# Tracing a nanobody interface on a Nocardioides DUF4242 protein

The starting design is a 122-residue nanobody that lays its three CDR loops across the strands and a neighbouring helix of a DUF4242 domain-containing protein from Nocardioides. Every structure and binding outcome here comes from computation, and none has been measured.

Target: MSRGLPDSDRPGPPYVPRIDTIREHQVFLVERYQPGATLADVRASVARLDALRSQHGTVRHVSSTLVPREEAVFALFVADSVDAVIRLNRAAGLQVDRVVTGVYLTAGAHVEGVP

Starting nanobody: QVQLQESGGGLVQAGGSLRLSCAASGRSLSDYRAGWFRQAPGKEREFVAAVSWDGGRTYNADSVKGRFTISRDNAKNTVSLQMNSLKPEDTAVYYCAADIVFLEDGPEAEYWGQGTQVTVSS

Backbone model:
Amino acid sequence: MSRGLPDSDRPGPPYVPRIDTIREHQVFLVERYQPGATLADVRASVARLDALRSQHGTVRHVSSTLVPREEAVFALFVADSVDAVIRLNRAAGLQVDRVVTGVYLTAGAHVEGVP
Amino acid sequence: QVQLQESGGGLVQAGGSLRLSCAASGRSLSDYRAGWFRQAPGKEREFVAAVSWDGGRTYNADSVKGRFTISRDNAKNTVSLQMNSLKPEDTAVYYCAADIVFLEDGPEAEYWGQGTQVTVSS
Repeated sequence: MSRGLPDSDRPGPPYVPRIDTIREHQVFLVERYQPGATLADVRASVARLDALRSQHGTVRHVSSTLVPREEAVFALFVADSVDAVIRLNRAAGLQVDRVVTGVYLTAGAHVEGVP
Repeated sequence: QVQLQESGGGLVQAGGSLRLSCAASGRSLSDYRAGWFRQAPGKEREFVAAVSWDGGRTYNADSVKGRFTISRDNAKNTVSLQMNSLKPEDTAVYYCAADIVFLEDGPEAEYWGQGTQVTVSS
């Protein structure tokens, strides 16, 4: 359902978020050490994060990637601070092993002046 | 909540050994990466060693590699630090810590013990 904003829905590939529209939010990559984790485990972790979204309005889960050879799940968040990311994950009962900051960029969105 | 209690500190001659132990209560340590930090007089607290929740990975500060060995026993809800080849510069209060997160500006932890003094005399 629309959330009341024009084009407020998550943009598809042609509407990758512009740097100007997301510069106030840092991107955080969370690593979880989870030997033997399955896709079902990752889906459960995503469901737990989604269930807490309304209580943690300054942080948003973007994606989770299962990397079995690293015995790890990598989860990407947009947030105002590293503390907000940690609080959300701990509230969801999820370990936070390492957090690094970064810039989220999709192919062609920033470099070629994508509209 | 997790409560952490250290033991095993004391006075030892340089070149000697000590074993620190940390017992947890309230919750199982098997939920957490756990380990040890230390703080020498007039210095900032520094990371010493940590072990993953399942014991599968260990992490050591460069200053203690090859001399200190961390281990855990989840059945006893403990984490231990074997300290060999002790040097006067290892003199510090050693703190057990749980829920350790590696951040870009260094490791931090949610739960802390009260500390145990280790003094290495020359």

Numbering runs sequentially along each chain, without an antibody scheme. In CDR3, F102 pairs its backbone with target D97 and V99, while V101 and L103 rest on target V96 and V99. Binder E104 hydrogen-bonds to target T101, and binder D99 and E110 both form salt bridges with R90 on a target helix.

CDR2 gathers S52, W53, D54 and R57 around target Y33. W53 also meets target P35 and Q95, and R57 reaches target E70 and E71. In CDR1, R33 engages target D97, and the backbone of D31 bonds to target Q95.

## Round 1: D99E

Engineered into the starting design, our first template, D99E is predicted to loosen binding greatly. The aspartate holds target R90 through a salt bridge and a backbone hydrogen bond, whereas the glutamate variant finds no reliable placement. Since the charge is conserved, the extra methylene probably upsets a close geometric fit.

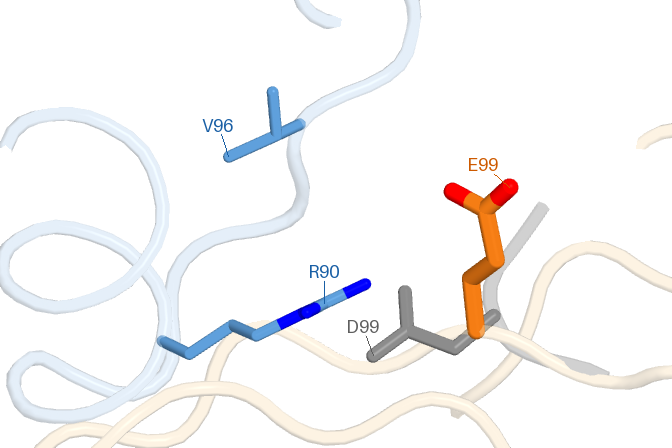
D99E beside target R90 and V96, overlaid on the template pose, with the old side chain gray, the new one orange and target residues blue. These views use one predicted model apiece and draw its polar contacts as dashes; some don't hold up in repeat predictions, and the text doesn't count them.

## Round 2: S30N

Modelling S30N suggests essentially unchanged binding. Neither serine nor asparagine makes a lasting target contact from this spot in CDR1. Binder W53 stops leaning on target Q95 at no apparent cost, and the template keeps its serine.

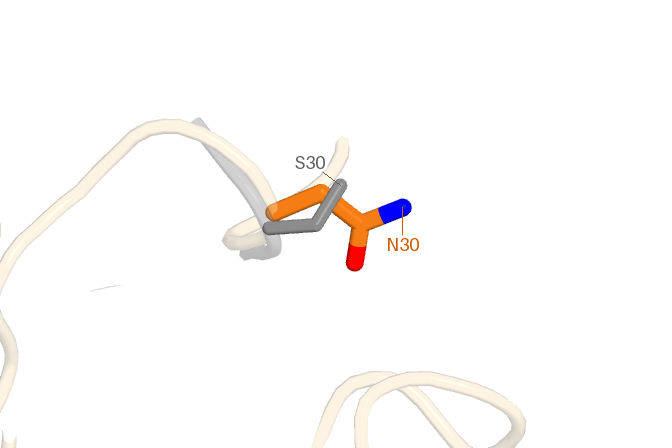
S30N, with no target residue near enough to draw.

## Round 3: G56R

The binder bearing G56R is predicted to outperform the template. Glycine only grazes target Y33, but arginine hydrogen-bonds to it and forms a salt bridge with target E71. A long cationic side chain seems well suited to reaching both, even though binder W53 loses its packing against target Q95. G56R joins the template.

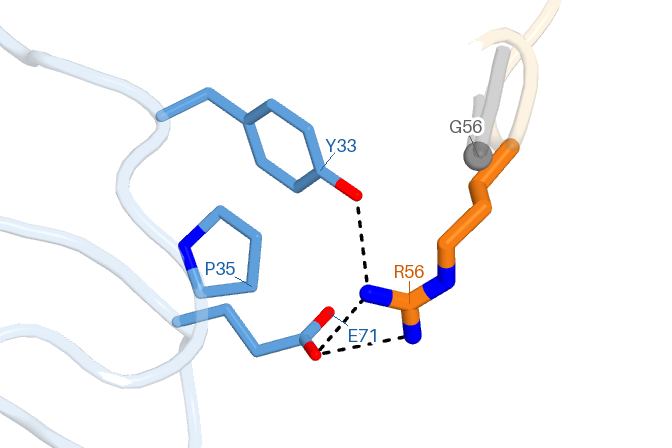
G56R with target Y33, P35 and E71.

## Round 4: D99P

Built into this template, D99P weakens predicted binding severely. No dependable pose remains. Proline has neither the carboxylate that pairs with target R90 nor a backbone NH, and its ring restricts the main chain, so it may disturb the shape of CDR3 as well as the salt bridge.

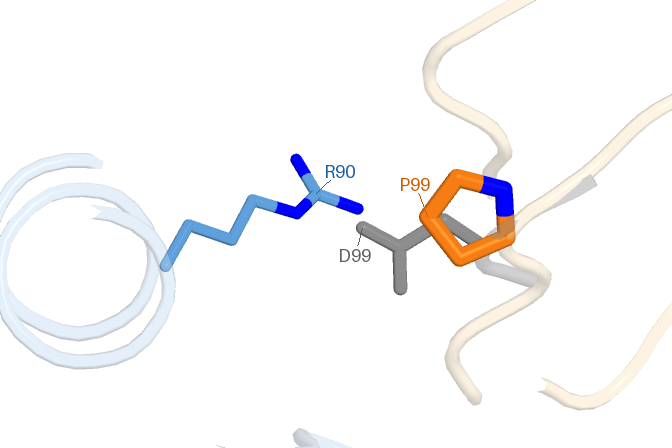
D99P beside target R90, overlaid on the template pose.

## Round 5: E110T

The calculation for E110T points to much poorer binding. Glutamate lies against target R90 and forms a salt bridge, while the shorter threonine offers only a hydrogen bond. Binder D99 also loses its backbone bond to that arginine. Reduced packing and this knock-on loss plausibly explain the result, and removing a like-charge approach between binder E108 and target D83 does not compensate.

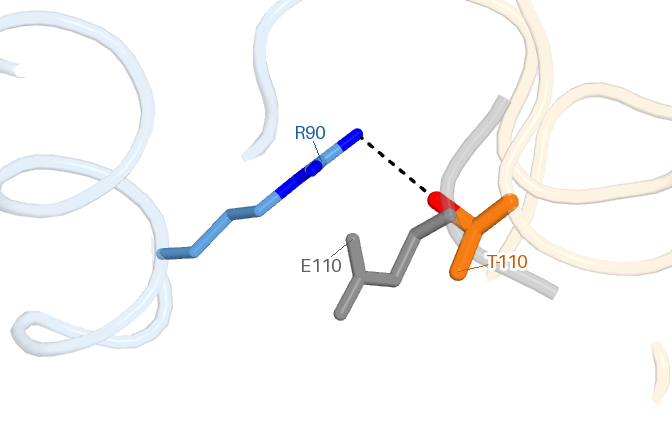
E110T next to target R90.

## Round 6: F102M

With F102M, the binder is expected to underperform the template. Methionine keeps the backbone pairing with target D97 and V99 and still rests against target R98, so the contacts do not explain the drop. A flat, rigid ring may simply cover the arginine better than a flexible chain does.

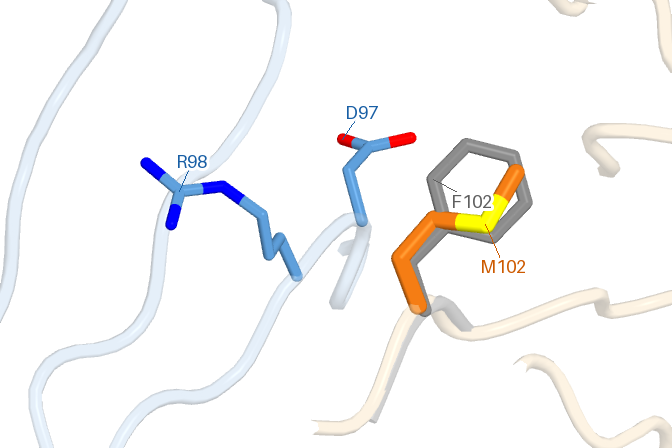
F102M with target D97 and R98.

## Round 7: R33Q

Introduced into the template, R33Q tightens predicted binding. The CDR1 arginine packs against target D97, forms a salt bridge with it and bonds to its backbone; glutamine keeps only that last bond. No new contact accounts for the gain, though a smaller, neutral donor may be easier to accommodate near target R98. R33Q is carried forward alongside G56R.

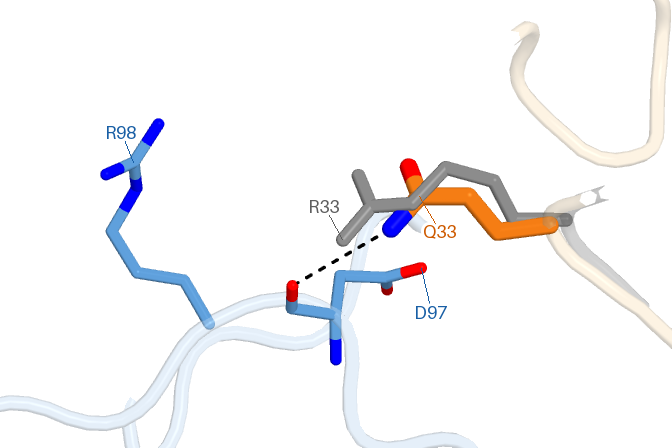
R33Q with target D97 and R98.

## Round 8: D54R

Modelling D54R suggests far poorer binding. Aspartate sits against target Y33 and hydrogen-bonds to it, but with arginine the nanobody cannot be placed convincingly. The change puts a large positive side chain beside binder R56 and R57, so crowding or repulsion could add to the loss of the carboxylate.

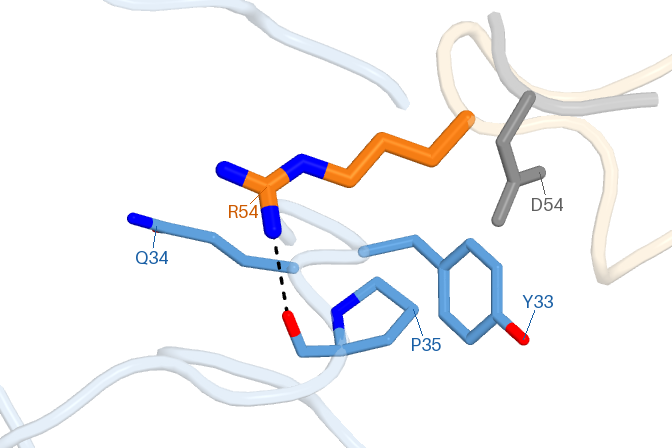
D54R with target Y33, Q34 and P35.

## Round 9: L103F

The binder carrying L103F falls short of the template in the prediction. Leucine touches target V99, and phenylalanine extends that contact to V82 and I86 on the target helix. Meanwhile, binder D99 loses its backbone bond to target R90. The ring may gain its extra hydrophobic contact by nudging CDR3 out of position.

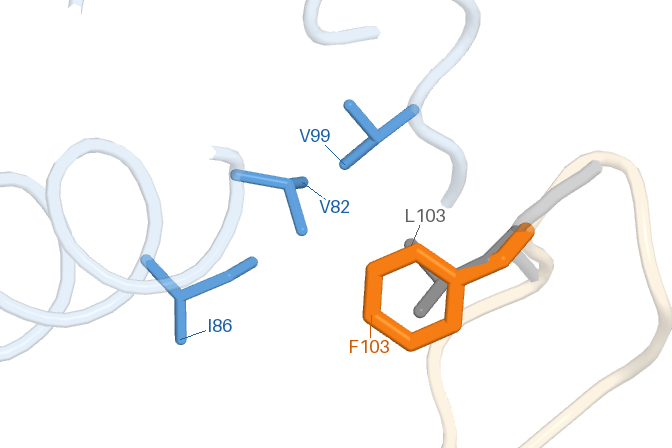
L103F among target V82, I86 and V99.

## Round 10: S52W

Placed in the template, S52W is computed to loosen binding sharply. Tryptophan retains serine's contact with target Y33 and adds a hydrogen bond to target D97, while binder W53 gains one to target Q95. However, binder R56 loses its bond to target Y33, and binder R57 its salt bridge to target E71. The bulk appears to rearrange CDR2, trading away more than it gains.

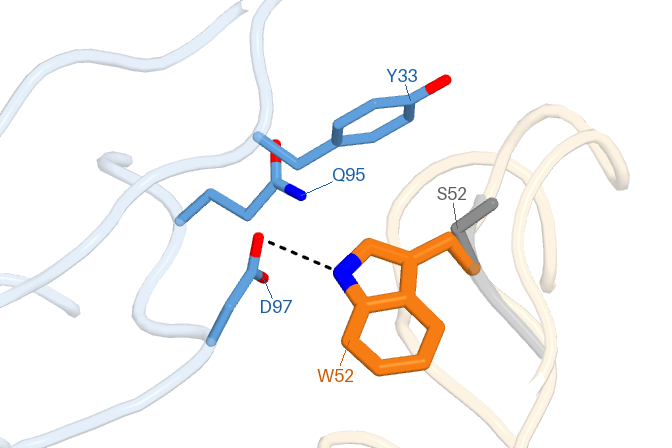
S52W with target Y33, Q95 and D97.

## Round 11: D54K

The model of D54K indicates much weaker binding. Lysine rests on target P35, abandoning aspartate's hold on target Y33. Binder W53 shifts from target P35 to Q95, binder R56 exchanges its hydrogen bond to the tyrosine for packing, and binder R57 loses its salt bridge to target E71. These linked shifts suggest that the aspartate organizes the loop.

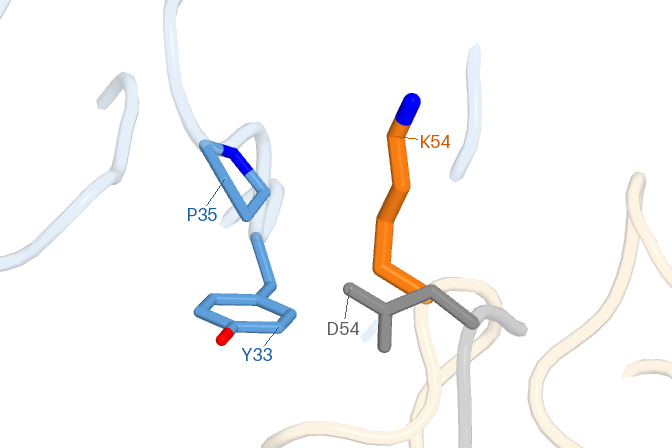
D54K with target Y33 and P35.

## Round 12: D54L

The D54L binder is predicted to fall far below the template. Leucine cannot reproduce the hydrogen bond to target Y33, and no trustworthy pose emerges. Because leucine is neutral, added positive charge cannot be the whole story here. Losing the short, acidic hydrogen-bond acceptor is the likelier common cause.

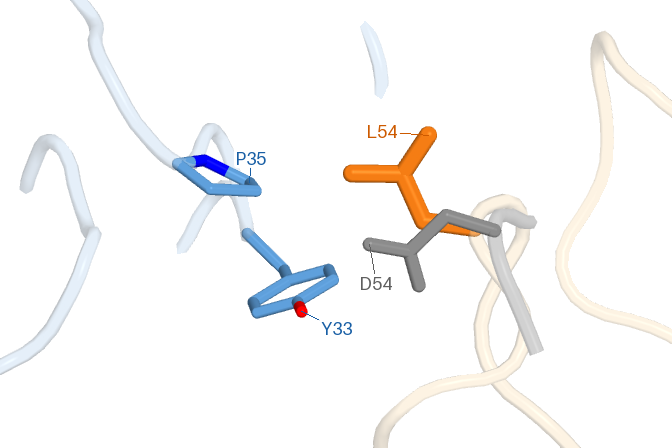
D54L beside target Y33 and P35, overlaid on the template pose.

## Round 13: E110R

Engineered into the template, E110R roughly preserves predicted binding. Arginine still lies against target R90, although like charges now replace the salt bridge. Taken with E110T, this suggests that reach and packing matter more here than the sign of the charge. The template retains glutamate.

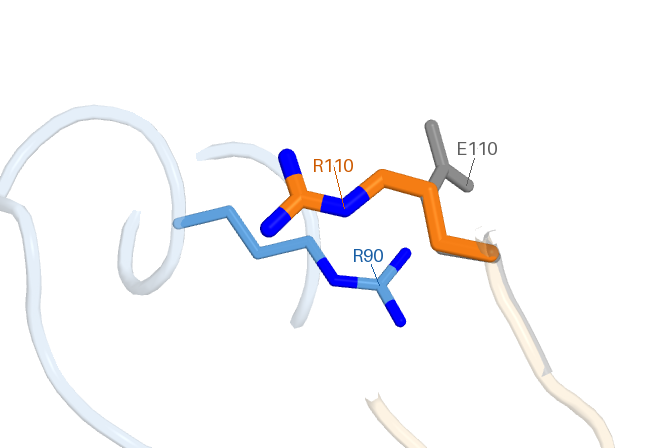
E110R beside target R90, with the earlier binder overlaid on the new pose.

## Round 14: S52L

Evaluating S52L suggests a large loss of modelled binding. Leucine touches target Y33 just as serine does, and the contacts offer no explanation. Together with the tryptophan result, it hints that this position has room only for something small, or depends on serine's hydroxyl.

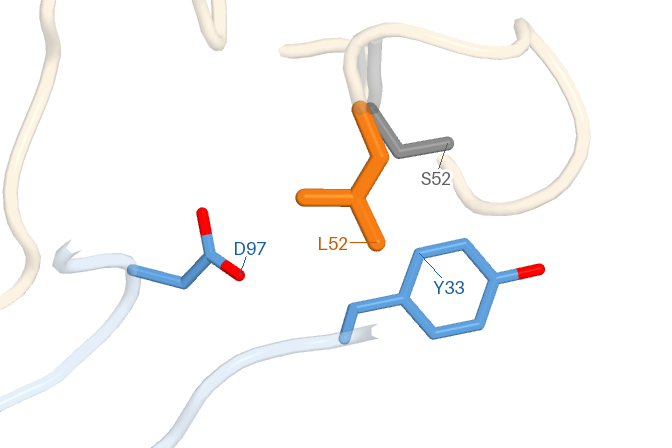
S52L with target Y33 and D97.

## Round 15: D99W

The binder bearing D99W is expected to trail the template by a wide margin. A bulky indole replaces the carboxylate that pairs with target R90, and the complex has no well-defined arrangement. As with glutamate and proline, the likely problem is that the site needs both aspartate's charge and its short reach.

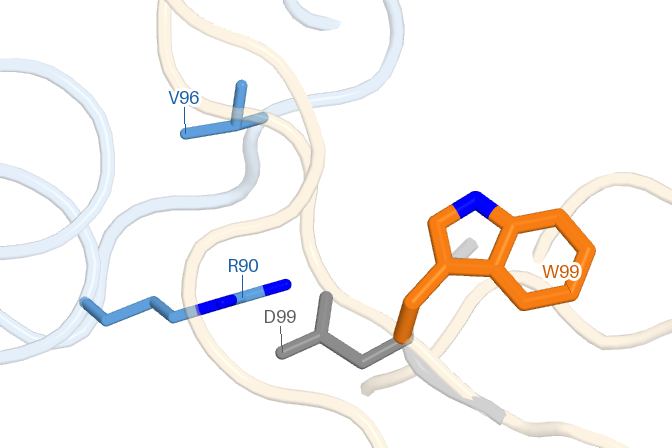
D99W beside target R90 and V96, overlaid on the template pose.

## Round 16: E104L

Added to the template, E104L greatly weakens computed binding. Glutamate lies over target V100 and T101 and hydrogen-bonds to both the backbone and side chain of the threonine. Leucine's side chain can make neither bond, which may be why the variant does not dock with any certainty.

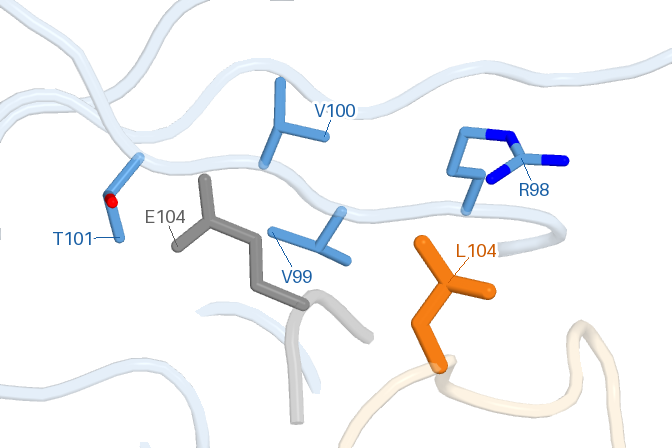
E104L beside target R98, V99, V100 and T101, overlaid on the template pose.

## The resulting design

The best design overall carries G56R and R33Q, and it is predicted to bind far better than the start, with a confidently modelled interface.

Final nanobody: QVQLQESGGGLVQAGGSLRLSCAASGRSLSDYQAGWFRQAPGKEREFVAAVSWDGRRTYNADSVKGRFTISRDNAKNTVSLQMNSLKPEDTAVYYCAADIVFLEDGPEAEYWGQGTQVTVSS

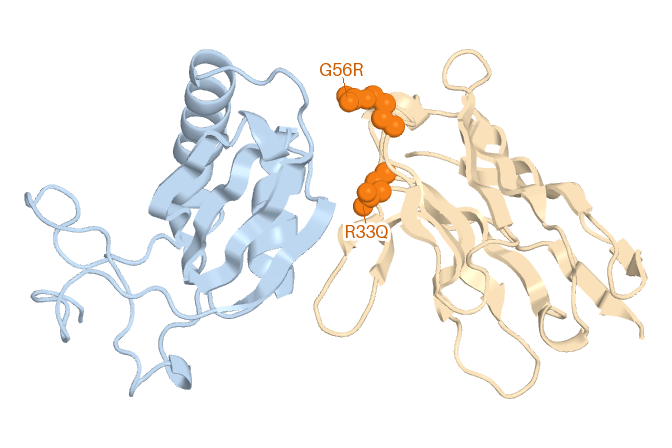
The whole final complex, with the target pale blue, the binder pale orange and the changed side chains, Q33 and R56, as orange spheres.

## What this target wants from a binder

Around target Y33 and E71, the predictions favor a CDR2 with a small serine at 52, aspartate at 54 and an arginine at 56 that reaches both target residues. Binder W53 and R57 complete this patch, though neither is varied. Against the backbone of target D97, neutral glutamine at binder position 33 is preferred to arginine.

Along the target strand from D97 to T101, the predictions favor backbone pairing with CDR3, supported by an aromatic ring at binder position 102, leucine at 103 and a hydrogen-bonding glutamate at 104. Target R90 is best served by aspartate at binder position 99 and a long side chain at 110, where glutamate and arginine fare alike.

The models argue against replacing binder D54 or D99, making 104 hydrophobic, shortening 110, or adding bulk at 52 or 103. Extra contacts alone are a poor guide here: both S52W and L103F gain some, yet cost neighbouring residues their polar bonds and lower the predicted binding.